# Mutations in a minibinder against a Microbacterium FCD domain-containing protein

The target is an FCD domain-containing protein from Microbacterium.

Target sequence: MLELTELRRVLEPHAAALAAARIDDETVEALDRVLDEIEATTDFEAQSRLDHEFHMAISGVAGNEALTSLIDVLRSRSRAYRISDPEDAAELKVHSDAGHRAILRGLAAADPVAASAAASAHVAYTEYWVRRYSGLED

Starting binder sequence: GRQAIIEILKEGLADPDDPRIVAKYVAFFVENIAEVLDPDSDPTDEDWFAKAEAFFAGPDIKAKIEKSMNNFPHEIMKKILQGLLKYFEN

All structures and binding outcomes here are computational predictions, and none comes from an assay.

## Phe72→Trp and Tyr87→Trp

In the starting binder, loop residue Phe72 rests on target Ala66, Leu67 and Leu70, while Tyr87 in helix 5 meets target Glu3 and Leu4. With tryptophan at both positions, predicted affinity falls, so the starting sequence remains the working design. The variant has no reliable placement on the target; one or both larger rings may fit poorly.

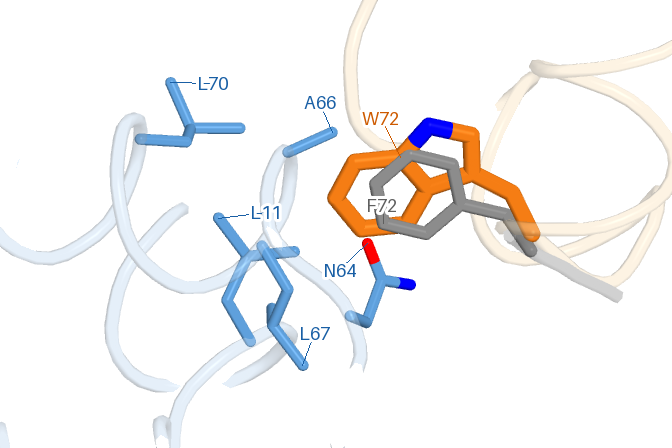
Phe72→Trp, with the old side chain gray, the new one orange, and target residues including Ala66, Leu67 and Leu70 blue. Only one of the repeated predictions is pictured each time, with dashes for its possible hydrogen bonds; the text counts only contacts that most of the models share.

## Asp38→Tyr and Lys86→Arg

Binder loop residue Asp38 grazes target Arg77, and Lys86 in helix 5 forms a salt bridge with target Glu6. Computed binding goes down sharply. The modelled complex is too uncertain to read, though losing a negative charge near the target arginine could contribute.

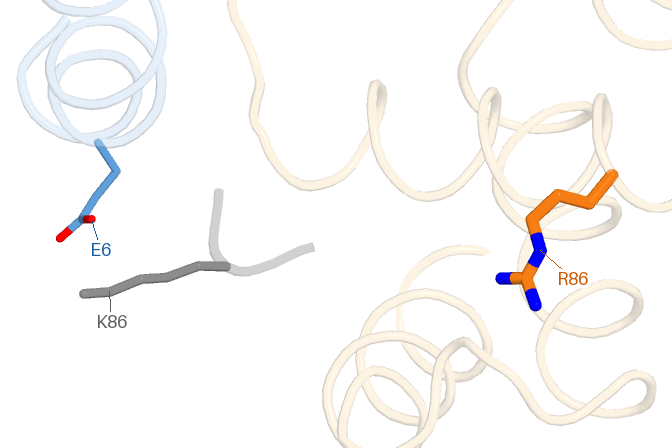
Lys86→Arg near target Glu6, with the variant overlaid on the earlier pose.

## Leu37→Tyr and Lys86→His

Leu37, in binder helix 2, lies against target Leu4 and Val73 and makes a backbone hydrogen bond to target Arg77. Binder Lys86 pairs with target Glu6. The variant is inferior by the score. Tyrosine reaches target Leu74 but loses the hydrogen bond, and histidine only brushes the glutamate. Either lost polar link might explain the drop.

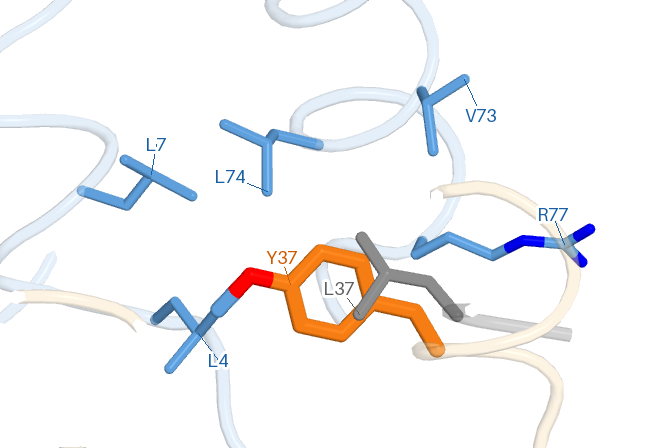
Leu37→Tyr among target Leu4, Val73, Leu74 and Arg77.

## Ala34→Leu and Ile80→Tyr

Binder Ala34, in helix 2, has a backbone hydrogen bond to target Arg77, and Ile80, in helix 5, touches target Leu11. The predicted effect is strongly negative. No dependable pose emerges, perhaps because the added bulk holds the helices away from the target.

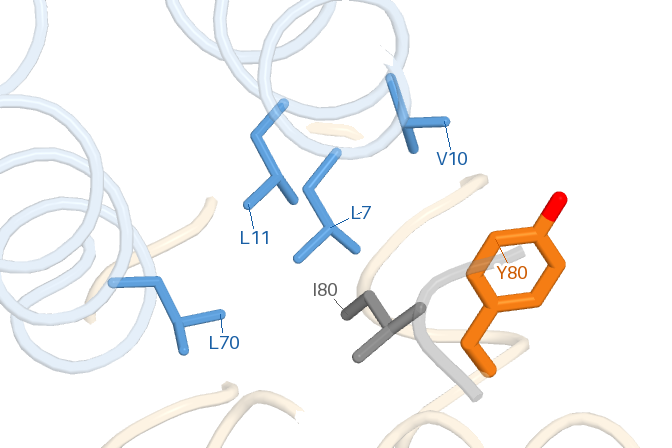
Ile80→Tyr overlaid on the earlier pose, near target Leu7, Val10, Leu11 and Leu70.

## Glu11→Lys and His74→Leu

Neither binder Glu11 (helix 1) nor His74 (helix 5) keeps a steady contact with the target. Predicted affinity rises, and this variant becomes the working design. The new residues also stay off the target, while target Leu70 trades its contact with binder Phe72 for one with Ile80. The contacts do not explain the gain.

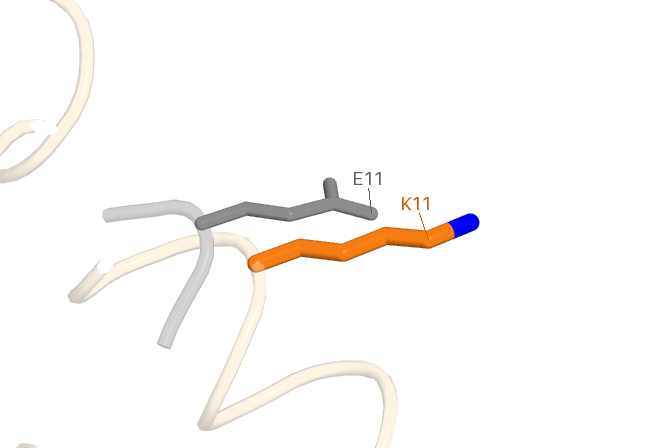
Glu11→Lys, with no target residue near enough to draw.

## Val30→Arg and Lys79→Arg

Val30, in binder helix 2, sits on target Ala66 and Leu70, and Lys79, in helix 5, leans on target Val10. This variant is expected to be a much weaker binder. Both arginines keep those partners, but binder Leu37 loses target Val73 and binder Ile80 loses target Leu70. A charge at position 30 probably suits this nonpolar patch poorly.

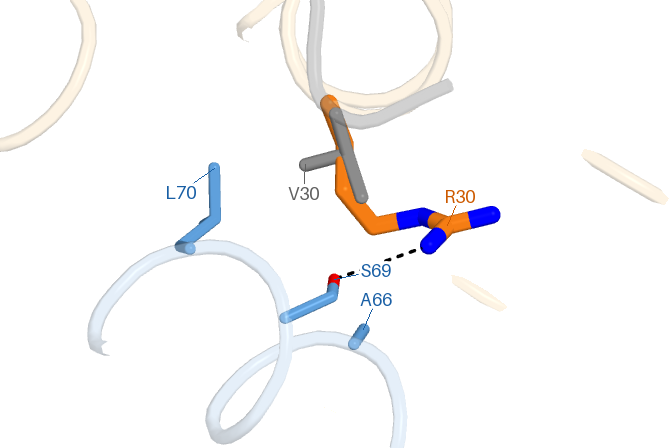
Val30→Arg beside target Ala66, Ser69 and Leu70.

## Ala63→Glu, Gly83→Ala and Tyr87→Ser

Binder Ala63, in helix 4, has no lasting target contact. In helix 5, Gly83 skims target Leu7 and Tyr87 covers target Glu3 and Leu4. Computed binding goes up, and all three mutations are carried forward.

The binder's Ala83 now fits against target Glu6 and Leu7, its Ser87 hydrogen-bonds to the backbone of target Glu3, and its Glu63 remains unengaged. Alanine may fill a small gap and steady the helix, although no mutation can be credited alone.

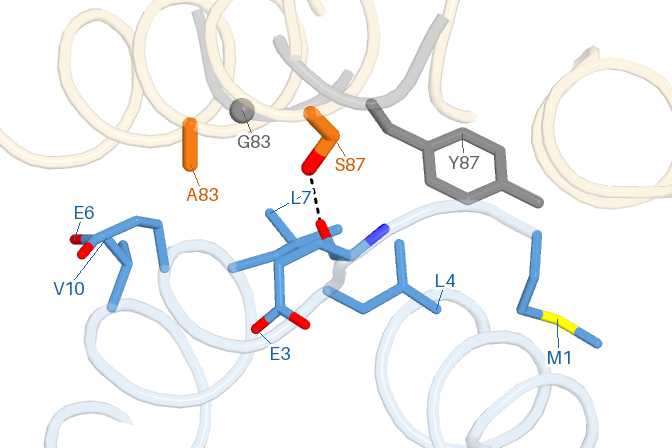
Tyr87→Ser and Gly83→Ala along target Glu3, Leu4, Glu6 and Leu7.

## Ala34→Tyr and Ile80→Lys

In the working design, Ala34 lightly touches target Val73 and Arg77, and Ile80 rests on target Leu11. Predicted affinity falls steeply, and the binder cannot be placed with confidence. Burying lysine among leucines is plausibly costly, as is crowding at position 34.

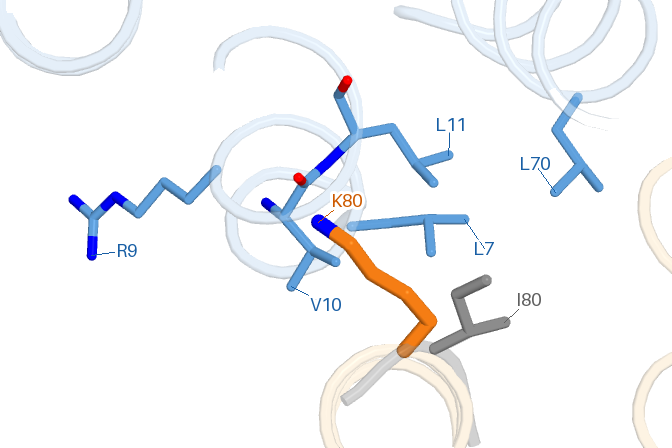
Ile80→Lys overlaid on the earlier pose, near target Leu7, Leu11 and Leu70.

## Leu37→Glu and Leu84→Tyr

Binder Leu37 contacts target Leu4 and Val73, and Leu84, in helix 5, contacts target Leu7. The variant is far inferior by the score. Glutamate gains a salt bridge to target Arg77 but leaves Leu4, while tyrosine spreads over target Leu4, Leu7 and Leu74. Packing against target Glu6 and His14 is lost elsewhere, suggesting that the new contacts disturb the wider fit.

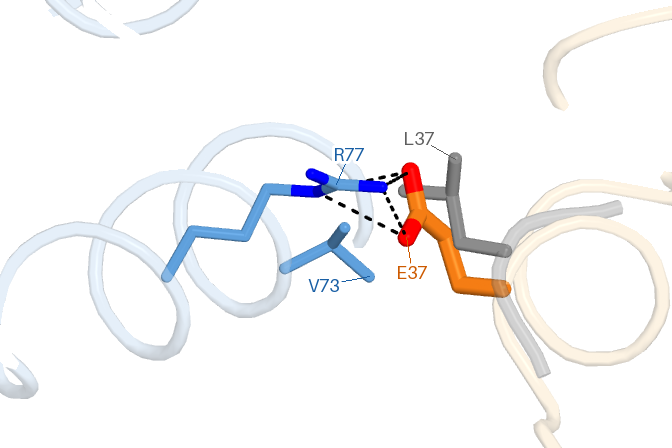
Leu37→Glu near target Val73 and Arg77, with the old binder overlaid on the new pose.

## Asp38→Met and Phe72→Ile

In the binder's loops, Asp38 just reaches target Arg77 and Phe72 lies on target Ala66 and Leu67. Computed binding goes down by a large margin. No trustworthy pose remains; a branched isoleucine may be a poor substitute for the flat ring, or the lost charge may matter.

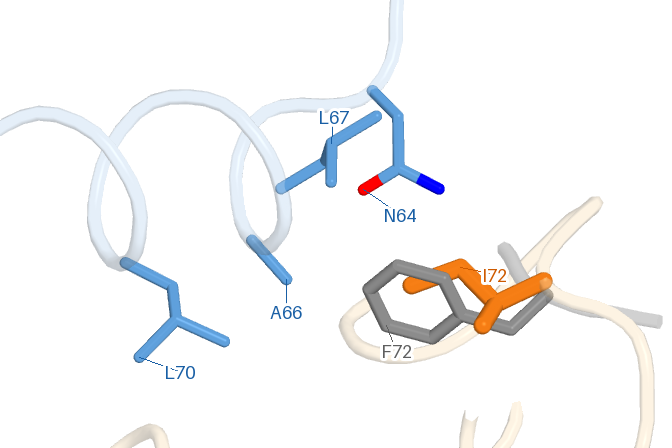
Phe72→Ile beside target Asn64, Ala66, Leu67 and Leu70.

## Ile80→Phe and Lys86→Leu

Binder Ile80 meets target Leu11, and binder Lys86 holds its salt bridge to target Glu6. Predicted affinity is essentially unchanged, so the working design stays. Phenylalanine touches target Leu7, Leu11 and Leu70, and leucine still touches the glutamate. The broader packing may offset losing both the salt bridge and binder Leu37's contact with target Val73.

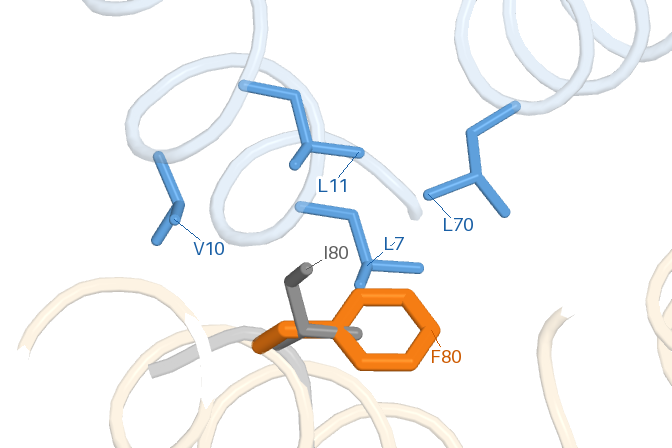
Ile80→Phe among target Leu7, Val10, Leu11 and Leu70.

## Val36→Ile and Phe72→Leu

Val36, in binder helix 2, grazes target Leu2, while binder Phe72 sits on target Ala66 and Leu67. A much weaker binder is predicted, with no reliable pose. Both swaps preserve hydrophobic character, so shape is the likelier problem, possibly the missing ring.

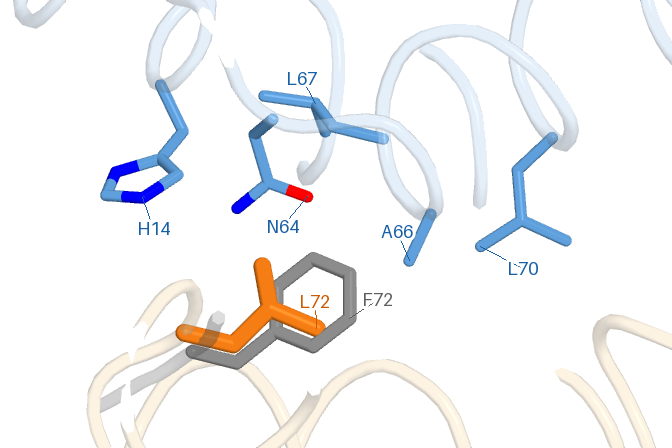
Phe72→Leu near target His14, Ala66, Leu67 and Leu70.

## Asn71→Gln and Lys86→His

Asn71, in binder helix 4, touches target Asn64 and makes a backbone hydrogen bond to it. Binder Lys86 is paired with target Glu6. The predicted effect is positive, and both mutations enter the working design.

Glutamine keeps the asparagine's contacts, histidine touches and hydrogen-bonds to the glutamate, and binder Lys67 gains a salt bridge to target Glu65. These polar links may account for the gain. The same histidine hardly engaged when combined with Leu37→Tyr, so its value seems to depend on context.

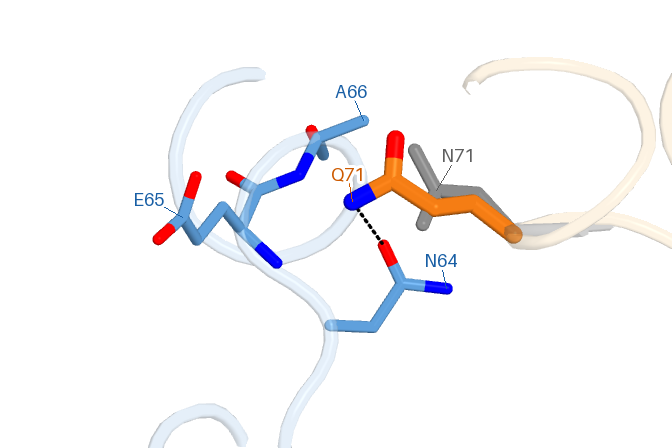
Asn71→Gln beside target Asn64, Glu65 and Ala66.

## Ala34→Met and Gln71→Ala

Binder Ala34 and Gln71 make backbone hydrogen bonds to target Arg77 and Asn64, respectively, and the glutamine also nestles against its partner. Predicted affinity falls a long way, and the pose becomes uncertain. As with leucine and tyrosine, position 34 may lack room, although each of these enlargements comes with a second mutation.

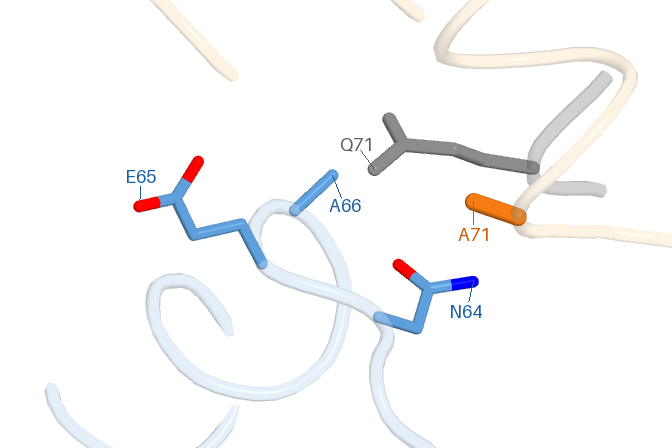
Gln71→Ala near target Asn64, Glu65 and Ala66.

## Leu37→Arg, Lys67→Leu and Phe88→Tyr

Binder Leu37 engages target Leu4, Val73 and Arg77. The binder's Lys67 (helix 4) pairs with target Glu65, and its Phe88 (helix 5) touches target Leu2. Computed binding goes down markedly.

Arginine hydrogen-bonds to the backbone of target Val73 and Leu74, and tyrosine retains target Leu2. However, the salt bridge and the hydrogen bonds from position 37 to target Arg77 and from binder Ser87 to target Glu3 disappear, which may outweigh the additions.

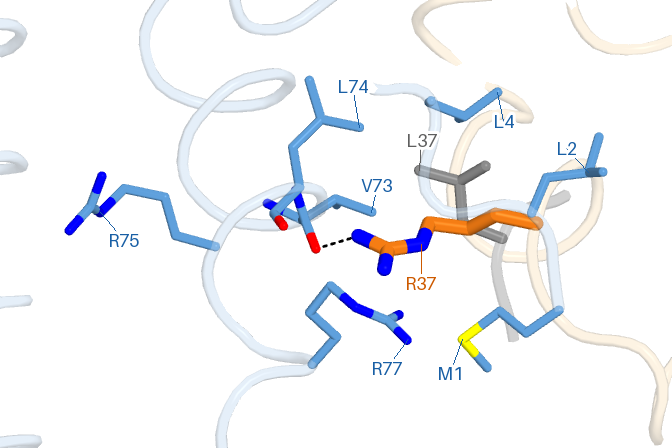
Leu37→Arg among target Leu4, Val73, Leu74 and Arg77.

## Val30→Ala, Asp38→Glu and Ala83→Tyr

Binder Val30 covers target Ala66 and Leu70, binder Asp38 brushes target Arg77, and binder Ala83 fits against target Glu6 and Leu7. By the score, the variant is greatly inferior.

Alanine adds a backbone hydrogen bond to target Ser69, glutamate forms a salt bridge with target Arg77, and tyrosine extends to target Glu3. Yet the hydrogen bonds to target Asn64 and Glu6 are lost. The bulky ring at position 83 may push the interface out of alignment.

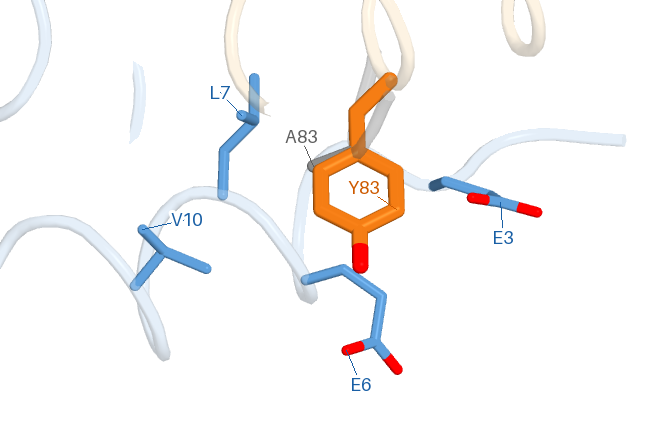
Ala83→Tyr against target Glu3, Glu6, Leu7 and Val10.

## Leu37→Pro, Gln71→Ser and Lys79→Leu

Binder Leu37 meets target Leu4, Val73 and Arg77, binder Gln71 meets target Asn64, and binder Lys79 meets target Val10. The predicted effect is large and negative. Serine hydrogen-bonds to target His14 and Asn64 and leucine keeps Val10, but proline scarcely reaches the target. The pose shifts, shedding packing at binder positions 30, 83 and 84, perhaps because proline distorts helix 2.

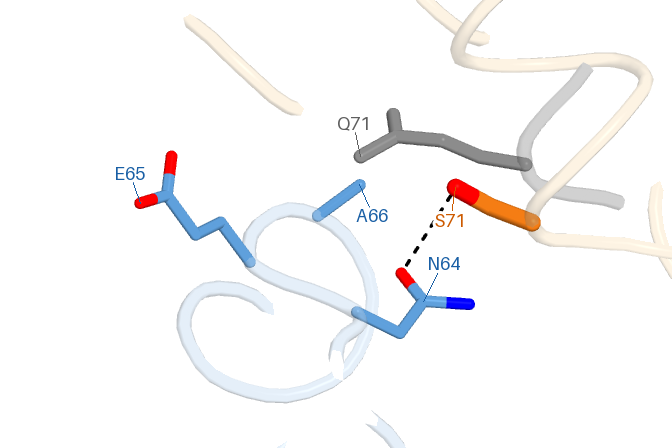
Gln71→Ser beside target Asn64, Glu65 and Ala66.

## Lys67→Arg and Phe88→His

Binder Lys67 forms the salt bridge to target Glu65, and binder Phe88 lies on target Leu2. Predicted affinity falls. Histidine keeps its neighbour, but arginine fails to reproduce the bridge, and contacts with target Leu4, Leu7 and Arg77 are lost elsewhere. Positive charge alone appears insufficient at position 67, though the more polar ring could also contribute.

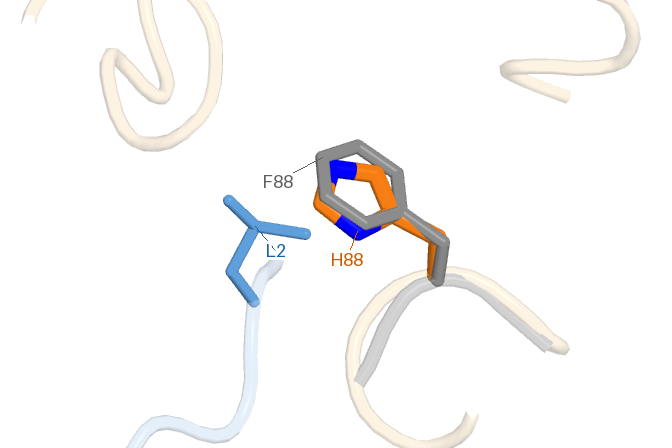
Phe88→His next to target Leu2.

## Phe72→Leu and Ser87→Leu

Binder Phe72 rests on target Ala66 and Leu67, and binder Ser87 hydrogen-bonds to the backbone of target Glu3. The variant is expected to be a far weaker binder. Its Leu72 only skims target Asn64 and Ala66, and its Leu87 touches target Leu2 and Glu3 without the hydrogen bond. Losing the ring, the hydroxyl or both is the likely cause.

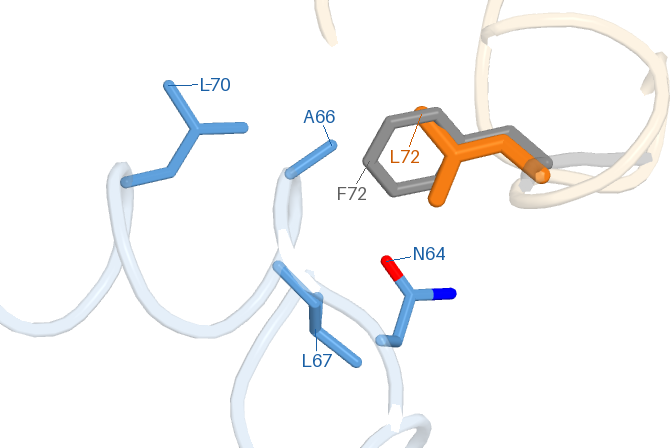
Phe72→Leu beside target Asn64, Ala66, Leu67 and Leu70.

## The final design

The best design carries Glu11→Lys, Ala63→Glu, Asn71→Gln, His74→Leu, Gly83→Ala, Lys86→His and Tyr87→Ser. Its computed binding is far above that of the starting binder, and its interface is modelled with confidence.

Final sequence: GRQAIIEILKKGLADPDDPRIVAKYVAFFVENIAEVLDPDSDPTDEDWFAKAEAFFAGPDIKEKIEKSMNQFPLEIMKKILQALLHSFEN

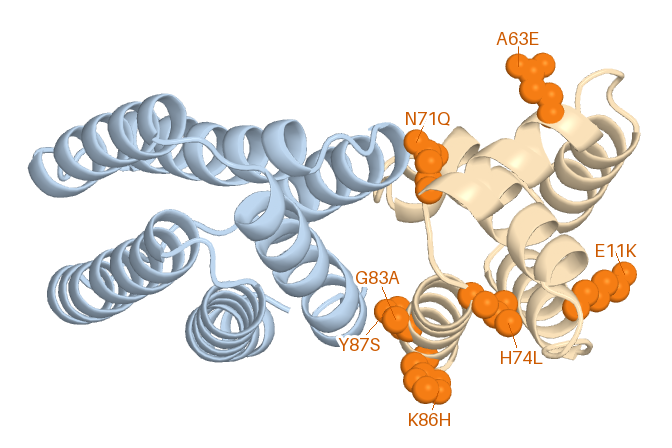
The final complex, with the target pale blue, the binder pale orange and side chains that differ from the start as orange spheres.

## What the predictions favor

The predictions favor a hydrophobic core with polar links at its edges. Binder Val30, Ile33 and Leu37 cover target Ala66, Leu70, Val73 and Leu4, while binder Ile80, Leu84 and Phe88 meet target Leu11, Leu7 and Leu2. Binder position 72 appears to need phenylalanine against target Ala66 and Leu67, and position 80 seems to tolerate it. A small alanine suits positions 34 and 83.

At the edges, the favored binder residues are Lys67 for target Glu65, Gln71 for target Asn64, His86 for target Glu6, and Ser87 for the backbone of target Glu3.

Because the mutations come in groups, individual effects remain inferences. With that caution, the predictions argue against bulk at binder positions 34 and 83, charge at 30, 37 and 80, proline at 37, and replacing Phe72. They also disfavor adding a salt bridge or hydrogen bond at the expense of the existing fit.